# Designing a minibinder against an octanoyltransferase

The target was an octanoyltransferase from Betaproteobacteria.

Target sequence: MFSISISSTYSNLQIIQRGLEPYIVSFNAMLLFNSNRTNYTIDQLWFVEHFPVYTLGLKSNFSHILISKKLNNIPIIRTDRGGEVTYHGPGQAIIYLLIDLRRRYSDNIKIYIKKLVENIEEAVILTMSQYNINCKRKKNAPGVYIANGPFSGAKIASIGLKISAKGYVYHGVSINVSMDLEPFNNINPCGYPGLVIVDMKKLGINTTISKVQHLFIKNFFI

Starting minibinder: MSEEAKKLLQARIDLFADGPKDEDLEKRKELLQKVRDYIKENPGEDNESMEILAENVEGYIKRAEQ

Modelled complex:
């Protein structure tokens, strides 16, 4: 069933509440939105949660999933987003960004992609700090990582974007709030396989996807 | 994206809106064939989205038939 749309403006962005839905529905809807949008279409952020799914980004292939482990009937979906393999499931706050970068910035699209990623990382860092969770970036590794303590270096948020030839952004960010983290043990992203994944619940924080998504938008500047 | 490609994406959304159903397997096979025909008939277009659509639908069909 379709989500109820809540229209609000943060820096001329419309917030769309989609709720819990299959990944494929969101993915194809993003393609359709960008295919149908015009210069007058208001940019959107989609608040989403997914049933369990592994997604393959452009830097990954099926070998990045550990074949010797039973996947518990979790589907594997190839995508066109940036990045490597990841997992989405209940308790993960997802924000998809449907933004026309050319309309918001001048003609140097490559610089503005990098700035957008940095702004997403900053919004997550600010959101986590409001829960007293200190986070950091890593050079050349988009995402947000725990800065100190026993979980230092663990990843709490993942970022993967795609930009169409017309400058239309899609995909987005996932923030681990309160989820079953075991499915992350079945993937081996390109690079070193020792990446630790954490959620806010493991850090002693009890909150909701909705609260995290709304704090994110308050901290997101574009 | 052409209007035909948009219809193929919408057809996929419609098949998956309430989750996959076993009785929908033949509809998914029909969709796969339509997507493959589209790619074949439109070789000069940027078919990345249609190629990904076909790959994902084919993967579902193969898992459902196991």
């Amino acid at each position: 069933m379709f989500s109820i749309s809540i229209s609000s403006t943060y820096s001329n962005l419309q917030i769309i509440q989609r709720g819990l839905e299959p990944y494929i529905v969101s993915f194809n809807a993003m393609l359709l939105f960008n295919s149908n949008r015009t210069n007058y279409t208001i940019d959107q952020l989609w608040f989403v949660e997914h049933f369990p799914v592994y997604t393959l980004g452009l830097k990954s292939n099926f070998s990045h999933i550990l074949i010797s482990k039973k996947l518990n009937n979790i589907p594997i979906i190839r995508t066109d987003r940036g990045g490597e393999v990841t997992y989405h499931g209940p308790g993960q706050a997802i924000i998809y960004l449907l933004i026309d970068l050319r309309r918001r910035y001048s003609d140097n699209i490559k610089i503005y992609i990098k700035k957008l990623v940095e702004n997403i990382e900053e919004a997550v860092i600010l959101t986590m700090s409001q829960y007293n969770i200190n986070c950091k970036r890593k050079k050349n590794a988009p995402g947000v990582y725990i800065a100190n303590g026993p979980f230092s270096g663990a990843k709490i948020a993942s970022i993967g974007l795609k930009i169409s030839a017309k400058g239309y952004v899609y995909h987005g960010v996932s923030i681990n709030v309160s989820m079953d983290l075991e499915p992350f043990n079945n993937i081996n992203p390109c690079g070193y396989p020792g990446l630790v994944i954490v959620d806010m619940k493991k850090l002693g924080i009890n909150t909701t996807i909705s609260k995290v998504q709304h704090l994110f938008i308050k901290n997101f500047f574009i | 994206m052409s209007e035909e490609a948009k219809k193929l994406l919408q057809a996929r959304i419609d098949l998956f809106a309430d989750g996959p159903k076993d009785e929908d397997l033949e509809k998914r096979k029909e969709l796969l064939q339509k997507v493959r025909d589209y790619i074949k008939e439109n070789p000069g277009e940027d078919n990345e989205s249609m190629e990904i659509l076909a790959e994902n639908v084919e993967g579902y069909i193969k898992r459902a038939e196991q």

All structures here were modeled, and the effects on binding are predictions that have not been tested experimentally.

## Trial 1: K6D+I13Y

The starting design served as the first baseline. Lys6 and Ile13 sat in its first helix, with no assignable contacts because the model could not place the binder reliably on the target. Introduced into the baseline, K6D+I13Y produced a loss in predicted binding. The placement remained uncertain, so neither the charge reversal nor the added aromatic ring could be tied to a particular interaction.

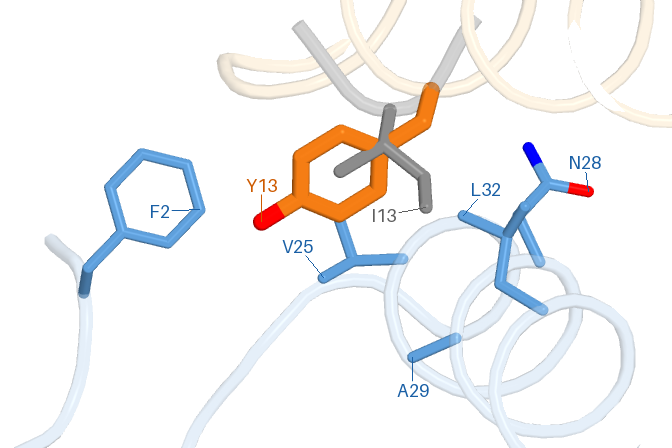
I13Y near target Val25, Asn28, Ala29 and Leu32, with the old side chain in gray, the new one in orange and target residues in blue. Each close-up shows one of several predicted models, with close polar atoms joined by dashes; a bond that most other predictions lack is treated as absent in the text.

## Trial 2: D18N+N56E+R63H

This trial changed Asp18 in the binder's first helix and Asn56 and Arg63 in its third, none of which had known partners. D18N+N56E+R63H rendered the binder less potent in the prediction. The substitutions rearranged surface charge without settling the binder into a dependable position, leaving no contacts to explain the loss.

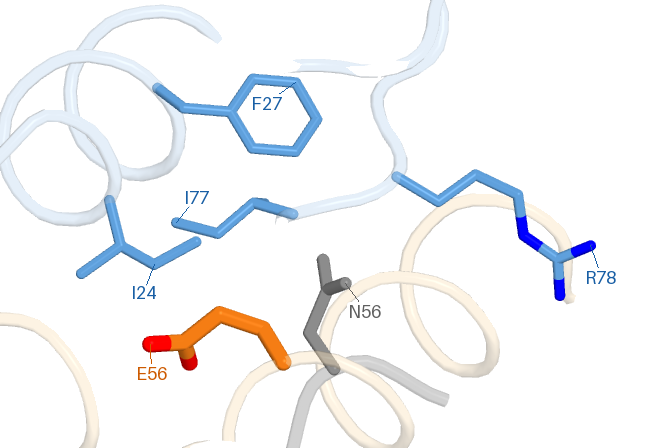
N56E with target Ile24, Phe27, Ile77 and Arg78.

## Trial 3: I52N+R63M

In the binder's third helix, hydrophobic Ile52 became a polar asparagine and charged Arg63 a nonpolar methionine. Neither original residue had an established contact. The binding outlook for I52N+R63M was likely negative. The modeled complex was again too uncertain to show why.

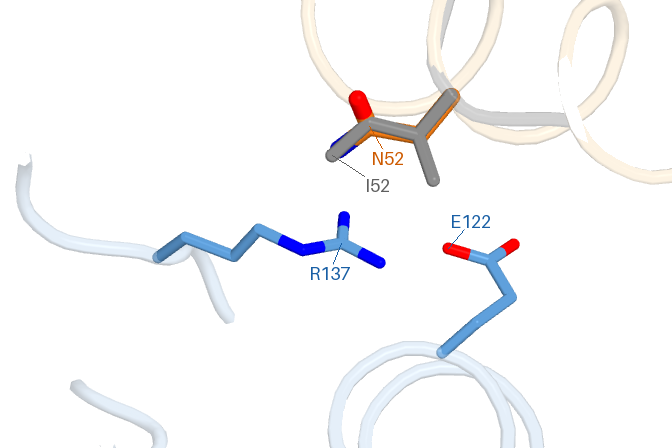
I52N with target Glu122 and Arg137, with the old binder superimposed on the new pose.

## Trial 4: M1N+S49I

Met1 was at the binder's N-terminus and Ser49 in its third helix, both without defined target neighbors. Adding M1N+S49I to the baseline lowered predicted binding. Trading one hydrophobic side chain for another elsewhere yielded no clear binding mode, and the starting design stayed in place.

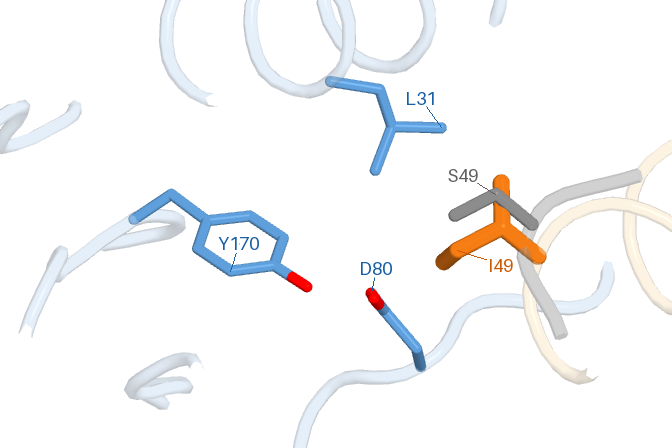
S49I with target Leu31, Asp80 and Tyr170.

## Trial 5: G19A+R28Q+N47E

These substitutions were spread across the binder: Gly19 in the loop after the first helix, Arg28 in the second helix and Asn47 in the third. None had an identifiable partner. G19A+R28Q+N47E made the binder a far more potent one in the model, and the variant became the baseline.

The binder now had a defined position, with its first and third helices against the target. Yet Ala19, Gln28 and Glu47 made no consistent contact with the target, so the interface did not explain the gain. Alanine restricts the backbone more than glycine, and the other changes made the binder more negative. An indirect effect on shape or charge was therefore plausible, though no single substitution could be credited.

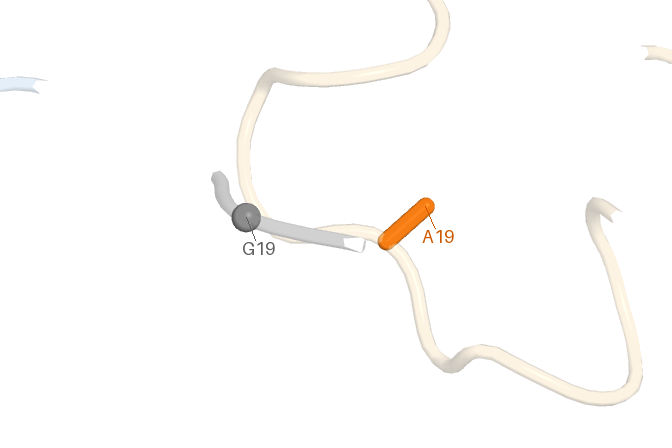
G19A, with the old binder superimposed on the new pose and no target residue close enough to draw.

## Trial 6: I13Y+E55I

In the new baseline, binder Ile13 rested against Val25, Asn28 and Ala29 on a target helix. Glu55, in the binder's third helix, lay along target Arg78 and formed a salt bridge with it. For I13Y+E55I, the predicted outlook was strongly negative.

The model could no longer place the binder with confidence. Isoleucine cannot pair with arginine's charge, and tyrosine may have been too bulky for a spot so close to the target helix. Either could have undermined the complex.

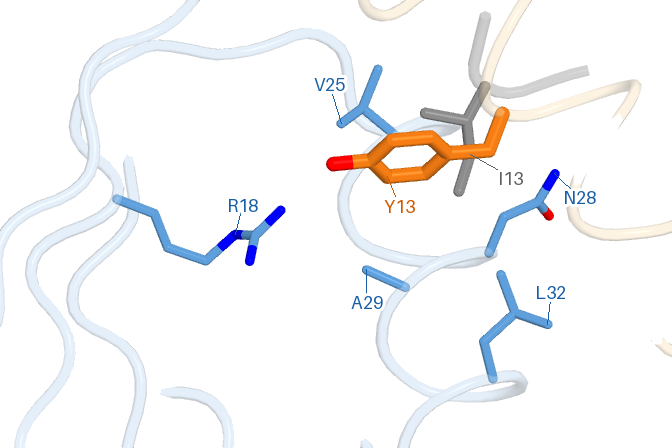
I13Y with target Arg18, Val25, Asn28, Ala29 and Leu32.

## Trial 7: I13F+E55S

The same binder positions changed again: Ile13, which met target Val25, Asn28 and Ala29, and Glu55, the partner of target Arg78. In the baseline, I13F+E55S produced a large drop in computed binding.

Once more the binder had no reliable placement. Dropping tyrosine's hydroxyl and putting a small polar residue at position 55 had not rescued the pair. Both variants combined a ring at 13 with loss of the acid at 55, so the two likely causes could not be separated.

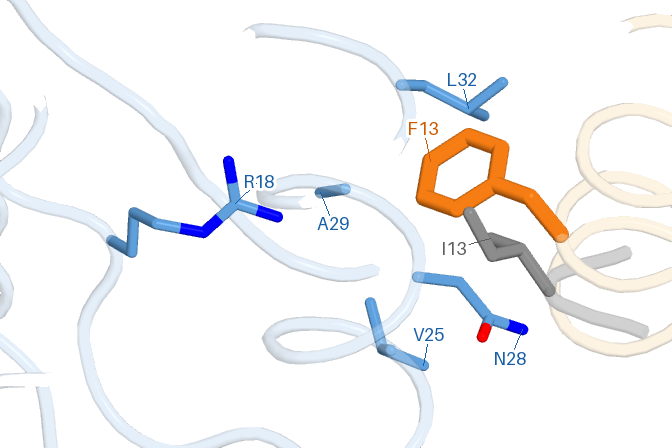
I13F with target Arg18, Val25, Asn28, Ala29 and Leu32.

## Trial 8: M1R+D18V

Binder Met1 touched target Ser35, while Asp18, at the far end of the first helix, had no persistent target contact. M1R+D18V left the binder much less potent, according to the prediction.

The defined binding mode disappeared, which was more than the small contact at Met1 could readily explain. Both substitutions made the binder more positive, and valine suits helices poorly, so charge or local structure may have contributed.

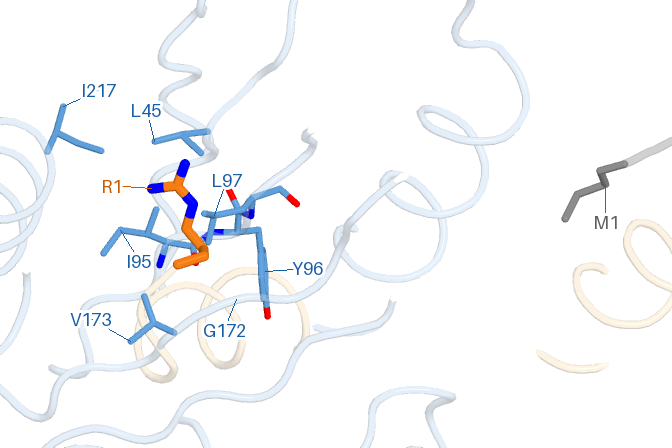
M1R, with the variant superimposed on the earlier design's pose, near target residues including Leu45, Ile95, Tyr96 and Leu97.

## Trial 9: R12H+V57I

Arg12, in the binder's first helix, leaned on target Ile24. Val57, in the third helix, did not regularly reach the target. The computed outlook for R12H+V57I was positive, and both substitutions were carried forward.

His12 kept the contact with Ile24 and added a hydrogen bond to target Asn28, while a hydrogen bond from the backbone of binder Leu9 to Asn28 was lost. Histidine's compact ring may have suited a spot with both a hydrophobic and a polar neighbor. Ile57 stayed out of the interface, but could have helped through the binder's own packing.

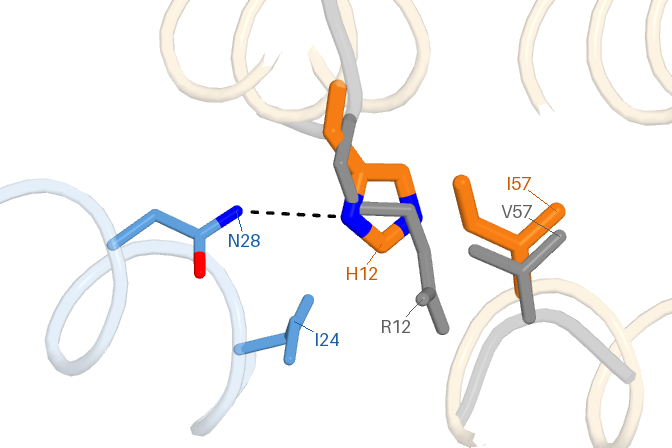
R12H and V57I, with target Ile24 and Asn28.

## Trial 10: L9D+F16M+R63H

In the binder's first helix, Leu9 nestled against target Asn28, Leu31 and Leu32, and Phe16 covered target Pro22, Ile24 and Val25. Binder Arg63 reached target Pro75. Introducing L9D+F16M+R63H caused a large loss in predicted binding.

The binder adopted a different pose. Asp9 now touched target Phe62 and formed a salt bridge with Arg78, Met16 met target Phe27, Arg78 and Thr79, and His63 lay against target Asn28. A charge beside the target's leucines would have been costly, which may have encouraged the move, although the other substitutions could also have played a part.

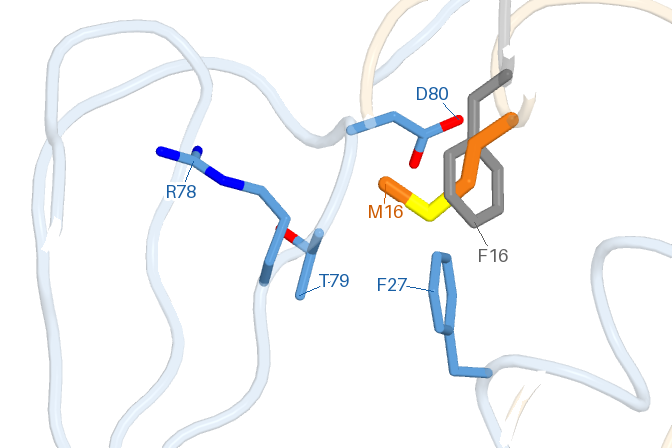
F16M with target Phe27, Arg78, Thr79 and Asp80, with the old binder superimposed on the new pose.

## Trial 11: L9I+I52K

Binder Leu9 contacted target Asn28, Leu31 and Leu32, while binder Ile52 sat against target Phe27, Arg78 and Asp80. L9I+I52K rendered the binder far less potent in the model.

Ile9 no longer reached Leu31, and Lys52 lay by target Thr79 and Asp80, away from Phe27 and Arg78. Binder Ile13 also lost touch with target Val25. A close approach between like charges, binder Glu48 and target Asp80, disappeared, but that evidently did not compensate. The loss of hydrophobic packing from both helices was the likely cost.

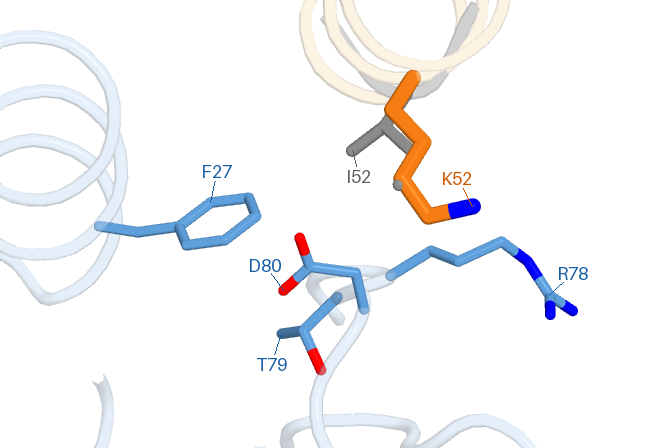
I52K with target Phe27, Arg78, Thr79 and Asp80.

## Trial 12: M1Q+L9V

This pair replaced binder Met1, next to target Ser35, and Leu9, next to target Asn28, Leu31 and Leu32. The binding outlook for M1Q+L9V was likely very negative.

Gln1 only grazed target Leu31 and Ser35. Val9, like isoleucine before it, retained Asn28 and Leu32 but missed Leu31, and binder Phe16 lost its contact with target Pro22. Valine and isoleucine both branch close to the backbone, which suggested that position 9 needed leucine's reach as well as its hydrophobicity. Neither had been tested alone, however.

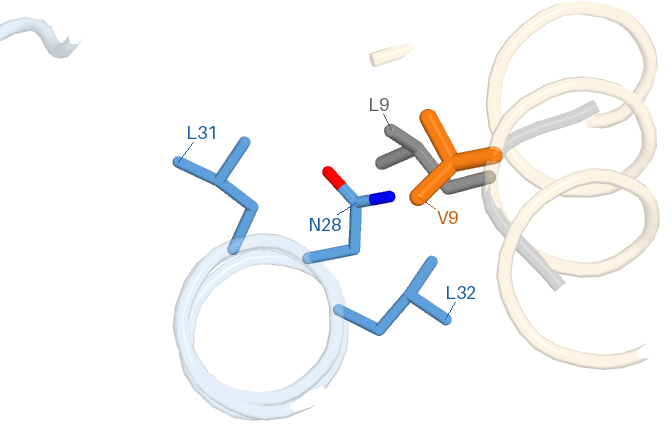
L9V with target Asn28, Leu31 and Leu32.

## Trial 13: L9Y+F16L

Binder Leu9 was changed again, together with Phe16, whose ring spanned target Pro22, Ile24 and Val25. Placed in the baseline, L9Y+F16L reduced predicted binding, though less severely than the other variants at position 9.

Tyr9 preserved the contacts with target Asn28, Leu31 and Leu32, consistent with reach mattering there. Binder Met1 also gained a contact with Leu31 and a backbone hydrogen bond to target Ser35. However, Leu16 fell short of Pro22, and binder Ile13 lost Val25. Thinner coverage of that hydrophobic patch may have outweighed the additions.

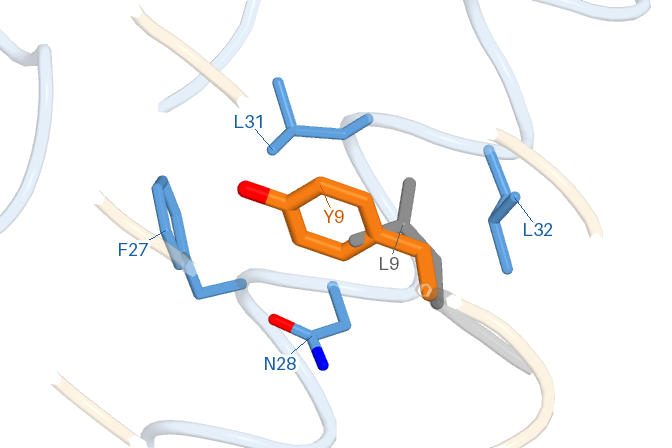
L9Y with target Phe27, Asn28, Leu31 and Leu32.

## Trial 14: A17L+L53Q

Ala17, in the binder's first helix, made no lasting target contact, and Leu53, in the third, only brushed target Asn28. A17L+L53Q made the binder more potent in the prediction, and this variant became the baseline.

Leu17 reached target Val25, extending the hydrophobic surface formed by binder Ile13 and Phe16. Gln53 formed a hydrogen bond with Asn28, giving that amide a polar partner. Each new side chain matched its neighbor's chemistry, so either or both could have supplied the gain.

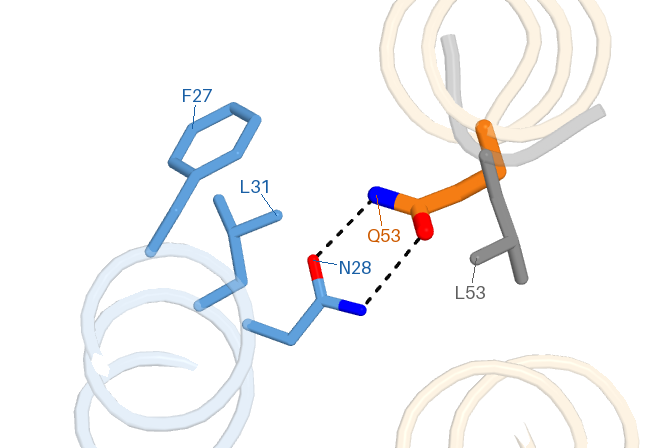
L53Q with target Phe27, Asn28 and Leu31.

## Trial 15: I52N+E55R+N56S

These substitutions clustered on the binder's third helix. Ile52 contacted target Phe27, Arg78 and Asp80, and Glu55 formed the salt bridge with Arg78. Asn56 fitted against target Ile24, Ile77 and Arg78 and hydrogen-bonded to the Arg78 backbone. The predicted outlook for I52N+E55R+N56S was strongly negative.

Asn52 touched Arg78 and made its own hydrogen bond to that backbone, but gave up Phe27 and Asp80. Arg55 scarcely met Arg78, now a like charge, and the shorter Ser56 lost the hydrogen bond and only skimmed Ile24 and Ile77. The first helix loosened too, with binder Lys6 leaving target Ser35 and Asn36, and Leu17 leaving Val25. Weakening the grip around Arg78 probably unsettled the wider interface.

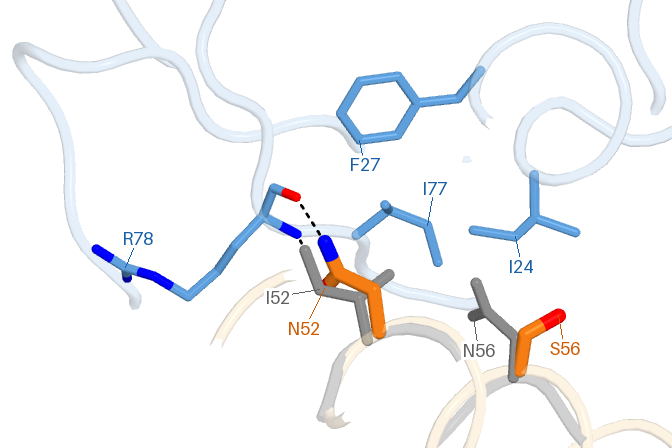
I52N and N56S with target Ile24, Phe27, Ile77 and Arg78, with the old binder superimposed on the new pose.

## The final design

The best design came from trial 14 and carried R12H+A17L+G19A+R28Q+N47E+L53Q+V57I. Its predicted binding was far better than that of the start, and its interface was modeled with confidence.

Final sequence: MSEEAKKLLQAHIDLFLDAPKDEDLEKQKELLQKVRDYIKENPGEDEESMEIQAENIEGYIKRAEQ

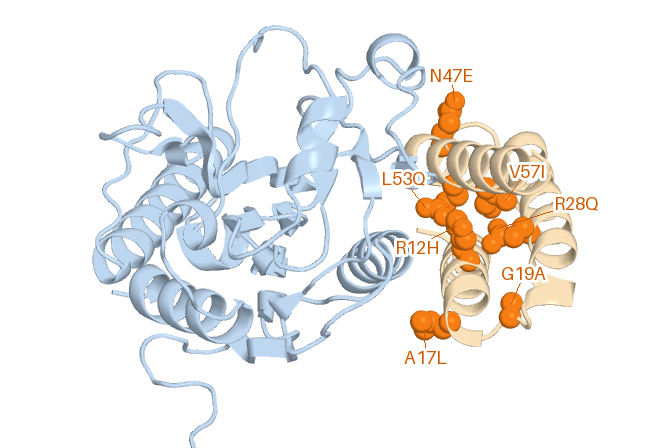
The final complex, with the target in pale blue, the binder in pale orange and the side chains that differ from the start as orange spheres.

## What this target wants from a binder

The predictions favored a hydrophobic stripe along the binder's first helix, laid against the target's helical surface. Leu9 reached target Leu31 and Leu32, Ile13 met Val25 and Ala29, Phe16 covered Pro22 and Ile24, and Leu17 added to the packing at Val25. Polar binder residues bordered the stripe: Lys6 hydrogen-bonded to target Asn36, Gln10 touched Leu32, and His12 rested on Ile24, although its hydrogen bond to Asn28 was absent from the final model.

On the third helix, the favored pattern was a hydrophobic residue at 52 against target Phe27, a hydrogen-bonding amide at 53 for Asn28, an acid at 55 for Arg78, and an asparagine at 56 to reach the Arg78 backbone. At the edges, binder Glu48 paired with target Lys162 despite lying near Asp80, and binder Arg63 touched target Pro75. Away from the interface, Ala19, Gln28 and Glu47 were worth keeping as a set.

The models disfavored variants with an acid or a β-branched residue at binder position 9, an aromatic ring at 13, a smaller side chain at 16, a polar or charged residue at 52, or no acid at 55. Because every trial combined substitutions, these preferences were inferred from groups of changes rather than established for any one residue.